# Substitutions in a minibinder against a bacterial HIT domain protein

The target is a bacterial protein containing a HIT (histidine triad) domain. The site is an exposed strand, with a tyrosine-bearing loop at one end and a loop emerging from a helix at the other.

Target sequence: MCYDKNNTFAKILRGDIPSNTIYEDYYTLAFKDIDPCTPFHVLIVPKGDYVSLSDFSQKASDSEILGFVRAIGNIIYQFNLAEKGYRIVANSGSDANQEVLHFHLHMLAGRKLGSMCK

Starting minibinder, 94 residues: SKELVADIDGVRIHVTVADGVLRATLRDKEGVSISEFPLRGPEDYARMARMVKRFIRLVRRKLGKSEDPRVREVLEELERLRREFERLAEEARQ

The binder lays its fourth strand alongside target Ile22 to Glu24, reaching target Gln78 at one end and Tyr26 at the other. Its first helix covers the neighbouring surface, including the target's stretch from Ile12 to Asn20.

All structures and binding effects here are computed, and none is measured. Each mutant is made from the running best, initially the starting design, and ranked against it.

## R57N

Binder Arg57, in the first helix, rests against target Pro18. The predicted verdict on R57N is greatly improved binding, and it becomes the running best. Asn57 keeps the proline contact and hydrogen-bonds to the backbone of target Gly15, while binder Lys53 gains contact with that glycine and a salt bridge to target Asp16. A short amide probably suits the exposed backbone of this loop.

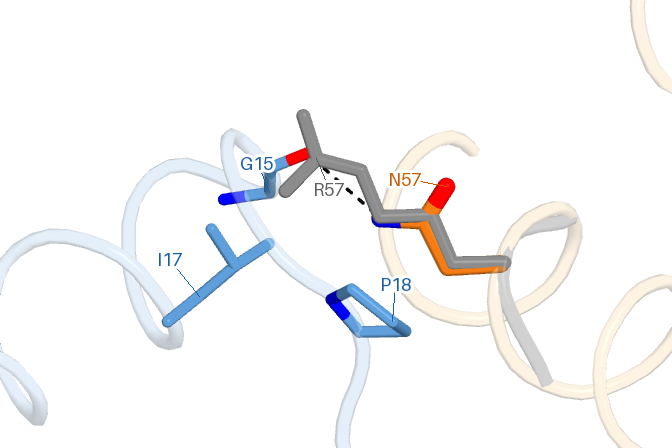
R57N near target Gly15 and Pro18, with the old binder laid onto the new pose, the old side chain gray, the new one orange and target residues blue. In every panel, a dashed line is a polar contact in that particular model; some don't hold up in repeat predictions, and the text doesn't count them.

## F37Y

On the fourth strand, binder Phe37 lies against target Tyr26. Set against the running best, the F37Y variant is predicted to bind far more weakly, so Phe37 stays. Tyr37 meets the same residue, and the contacts do not explain the loss. The added hydroxyl may be awkward to accommodate.

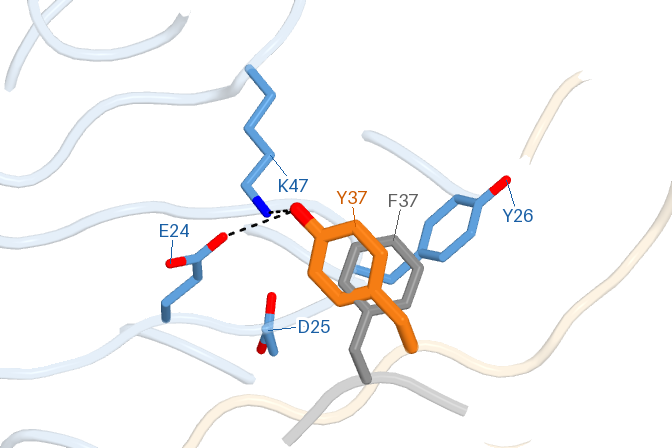
F37Y beside target Glu24, Asp25, Tyr26 and Lys47.

## N57L

Binder Asn57 touches target Pro18 and hydrogen-bonds to the target's Gly15 backbone. After N57L, the binder is expected to hold on more loosely than the running best, which stands. Leucine touches both residues, but its side chain cannot form a hydrogen bond. Since it is close to asparagine in size, the polar interaction seems to matter.

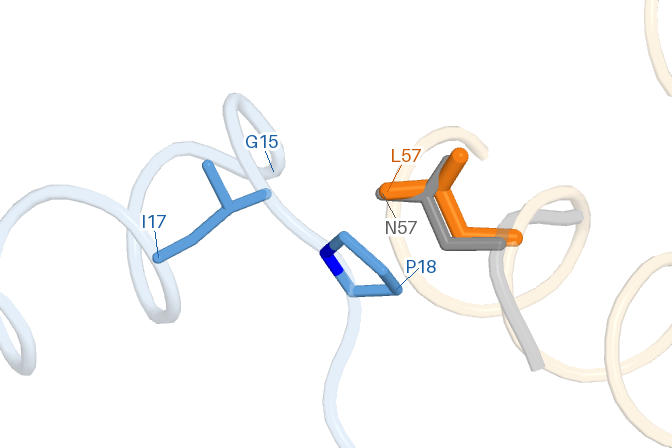
N57L beside target Gly15, Ile17 and Pro18.

## R61Q

A helical turn further along, binder Arg61 leans on target Asn20. The R61Q variant is computed to be the stronger binder and is carried forward. Gln61 only grazes target Ser19 and Asn20. Elsewhere, binder Val32 and Ile34 pick up target Phe79 and Gln78 respectively, and binder Arg47 loses its hydrogen bond to target Tyr26. The benefit may come from shedding a long, charged side chain.

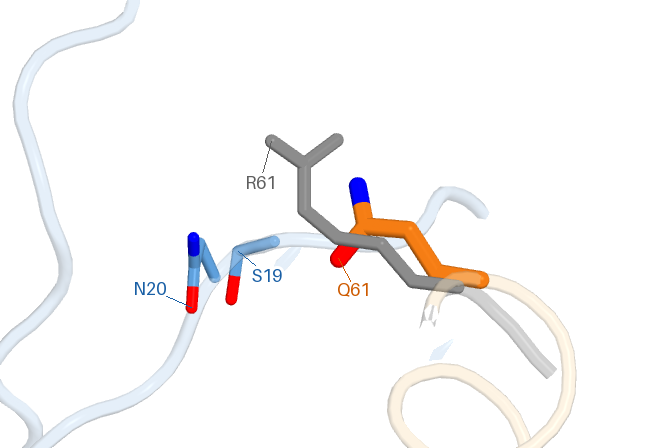
R61Q with target Ser19 and Asn20.

## K62N

Next in the helix, binder Lys62 just brushes target Asn20. The computed verdict on K62N is sharply reduced binding, and lysine is retained. Asn62 has no persistent target contact, and binder Val32 loses target Phe79. These small changes hardly explain so large an effect, though asparagine's low helix propensity could contribute.

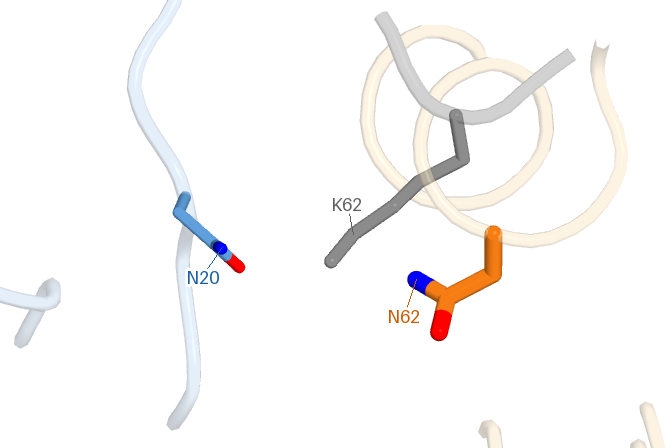
K62N with target Asn20.

## F37I

This substitution replaces the ring of binder Phe37, which contacts target Tyr26, with a branched aliphatic group. Compared with the running best, the variant binds tighter in the prediction and takes its place. Ile37 still meets Tyr26, binder Arg47 now lies against that ring too, and binder Ser35 reaches target Glu24. Isoleucine favours strands and is smaller than phenylalanine or tyrosine, which may let the surfaces settle together.

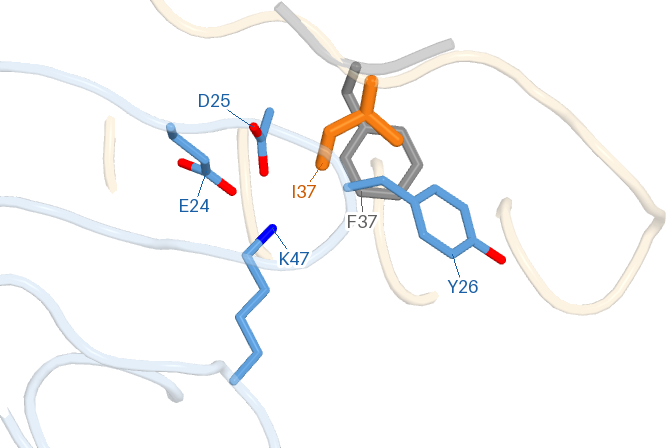
F37I among target Glu24, Asp25, Tyr26 and Lys47.

## D44V

Binder Asp44, early in the first helix, touches target Tyr26 and hydrogen-bonds to it. After D44V, the modelled grip is looser than that of the running best, so aspartate stays. Val44 makes no lasting target contact, and binder Arg40 loses target Tyr26 and Tyr27, although binder Ile37 gains target Asp25. Removing the tyrosine's polar partner is a likely cost.

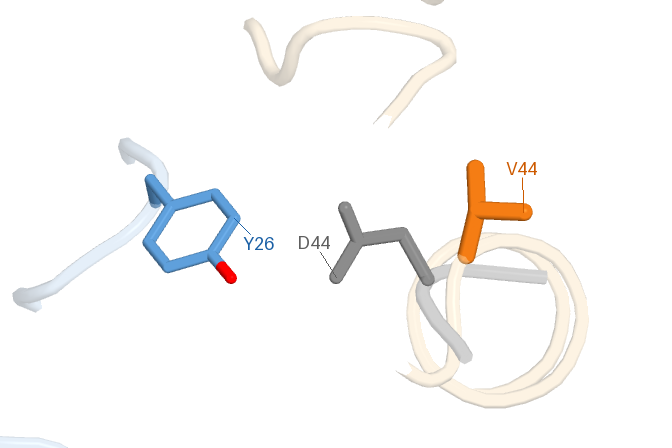
D44V beside target Tyr26.

## R54P

From mid-helix, binder Arg54 forms a salt bridge with target Glu24, hydrogen-bonds to the target's Leu13 backbone and lies against target Leu13 and Leu29, close to the like-charged target Lys47. The R54P variant is predicted to be much the weaker binder and is set aside. It cannot be placed reliably on the target, so its contacts are unknown. Proline removes arginine's charge and reach, and probably distorts the helix as well.

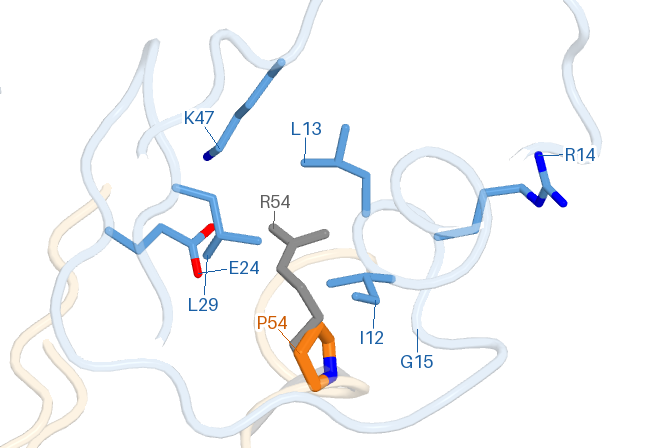
R54P laid onto the earlier design's pose, near target Leu13, Glu24, Leu29 and Lys47.

## Q61L

In the running best, binder Gln61 skims target Pro18, Ser19 and Asn20. The verdict on Q61L is improved predicted binding, and leucine is carried forward. Leu61 settles against Asn20, while binder Ser35 loses target Glu24 and binder Lys62 comes near the like-charged target Lys32. Leucine plausibly offers firmer packing than glutamine without arginine's charge, and it is comfortable in a helix.

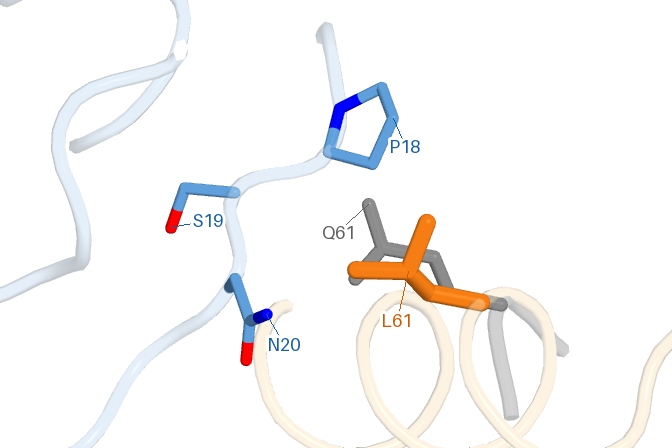
Q61L alongside target Pro18, Ser19 and Asn20.

## I34P

Binder Ile34 pairs its strand backbone with target Ile22 and Glu24 and touches target Gln78. Against the running best, the I34P variant is expected to bind more weakly, and it is dropped. Pro34 keeps the Glu24 bond and the Gln78 contact and adds target Tyr23, but the Ile22 bond disappears. Proline has no backbone NH to donate, which likely frays the pairing.

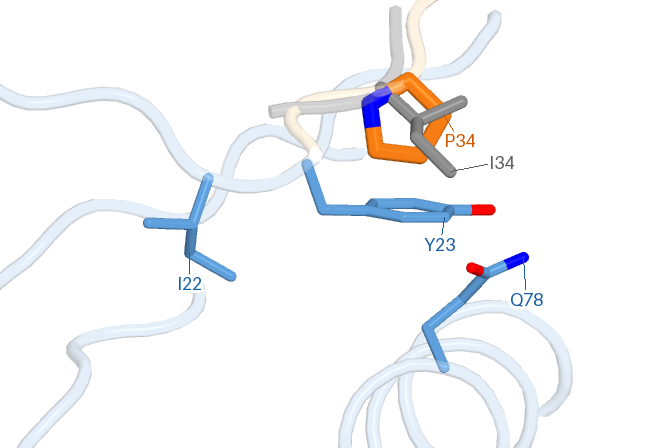
I34P with target Ile22, Tyr23 and Gln78.

## V32M

Earlier in that strand, binder Val32 sits against target Gln78. After V32M, the binder is predicted to hold on about as tightly as the running best, which keeps valine. Met32 makes only glancing contact with target Ile22, Gln78 and Phe79, so its extra length apparently finds no pocket to fill.

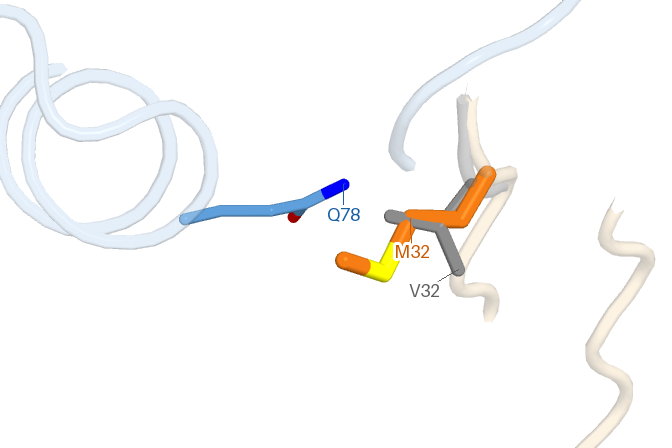
V32M beside target Gln78.

## M51I

Binder Met51 extends from the helix to target Glu24. The M51I variant is modelled as the weaker binder, so methionine remains. Ile51 still touches Glu24, but binder Pro38 loses target Tyr26. A shorter, beta-branched side chain may fit this helical position less well than flexible methionine.

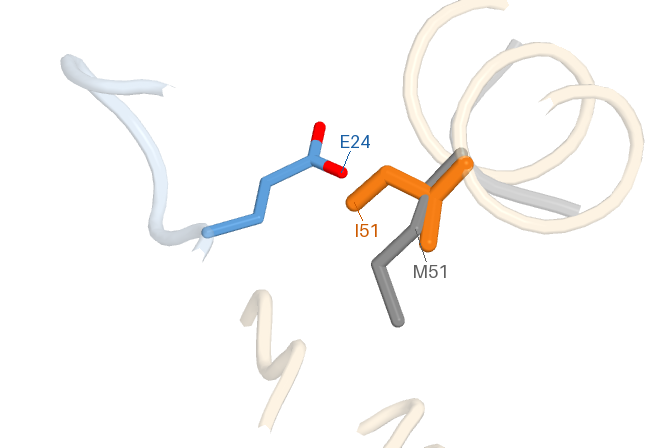
M51I beside target Glu24.

## D44Y

Here an aromatic ring replaces binder Asp44, a hydrogen-bonding partner of target Tyr26. The computed verdict on D44Y is reduced binding, leaving the running best unchanged. Tyr44 touches Tyr26 without that bond. Binder Pro38 and Arg40 lose contact with the same target ring, although binder Arg47 gains a bond to its backbone. Together with valine, this suggests that the position prefers a small hydrogen-bond acceptor.

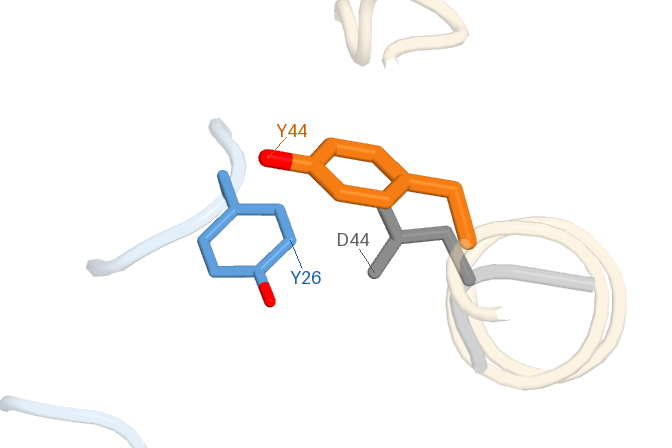
D44Y with target Tyr26.

## R40F

Binder Arg40, in the loop between strand and helix, contacts target Tyr26 and Tyr27 and hydrogen-bonds to the latter. The R40F variant and the running best are predicted to bind about equally, and arginine stays. Phe40 keeps only the Tyr26 contact. Either the Tyr27 interactions contribute little, or aromatic packing makes up for them.

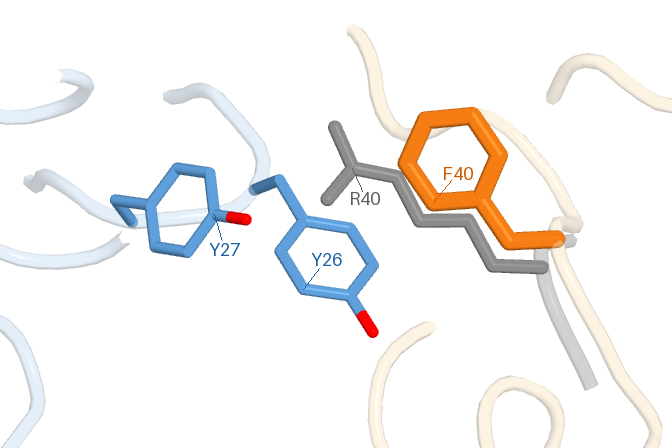
R40F near target Tyr26 and Tyr27.

## E36D

Binder Glu36 continues the strand pairing through a backbone hydrogen bond to target Glu24. After E36D, the computed hold is looser than that of the running best, and glutamate is kept. Asp36 only brushes target Glu24 to Tyr26, and binder Ile34 loses its backbone bond to target Ile22. Since the charge is unchanged, aspartate's poorer strand propensity is a plausible cause.

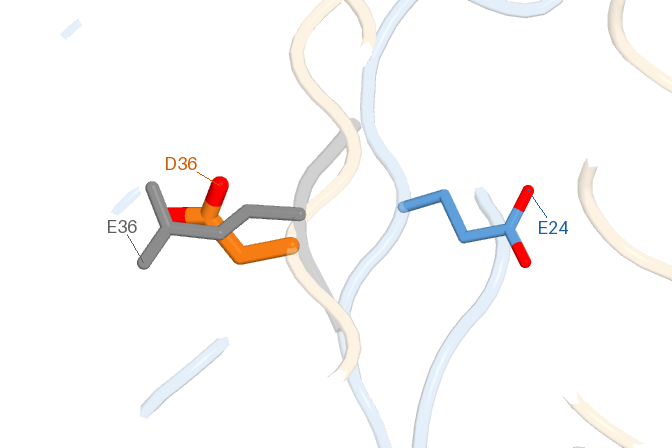
E36D with target Glu24.

## S33Y

On the same strand, binder Ser33 hydrogen-bonds to the backbone of target Thr21 and nestles against target Ile22. The S33Y variant is predicted to be by far the weaker binder and is not kept. Tyr33 spreads across target Thr21 to Glu24 and hydrogen-bonds to the glutamate. However, the backbone bonds from binder Ile34 to target Ile22 and from binder Glu36 to target Glu24 are lost. The bulky ring probably wedges the strands apart.

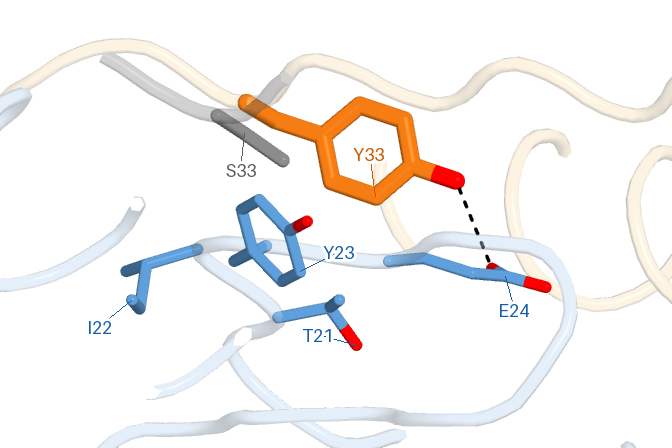
S33Y alongside target Thr21, Ile22, Tyr23 and Glu24.

## The resulting design

The overall best carries F37I/R57N/R61L, with position 61 reached by way of glutamine. It is predicted to bind far better than the start, and its interface is modelled with confidence.

Final sequence: SKELVADIDGVRIHVTVADGVLRATLRDKEGVSISEIPLRGPEDYARMARMVKRFINLVRLKLGKSEDPRVREVLEELERLRREFERLAEEARQ

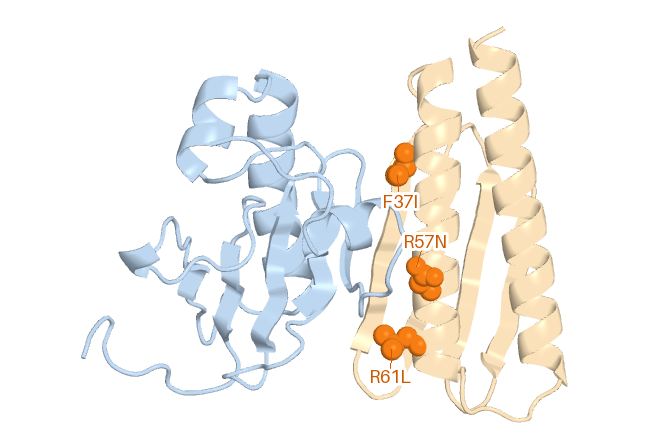
The whole final complex, with the target pale blue, the binder pale orange and the F37I/R57N/R61L side chains as orange spheres.

## What this target wants from a binder

The predictions favour a binder strand whose backbone pairs with target Ile22 and Glu24 through binder positions 34 and 36. They prefer a small polar serine at 33, a residue with a free backbone NH at 34, and glutamate over aspartate at 36. Extra side-chain contacts do not appear to compensate for lost pairing.

Around target Tyr26, they favour a compact, branched hydrophobe at binder position 37 and a hydrogen-bonding aspartate at 44. Along the binder helix, the preferred residues are Met51 and Arg54 facing target Glu24, Asn57 bonding to the target's Gly15 backbone, and an uncharged Leu61 against target Asn20. Binder Lys62 is also preferred to asparagine, for reasons the contacts leave unclear.

Binder positions 32 and 40 each tolerate the alternative tried. Elsewhere on the binder, the predictions argue against proline at 34 or 54, tyrosine at 33, 37 or 44, isoleucine at 51, and hydrophobic replacements for the hydrogen-bonding side chains at 44 and 57.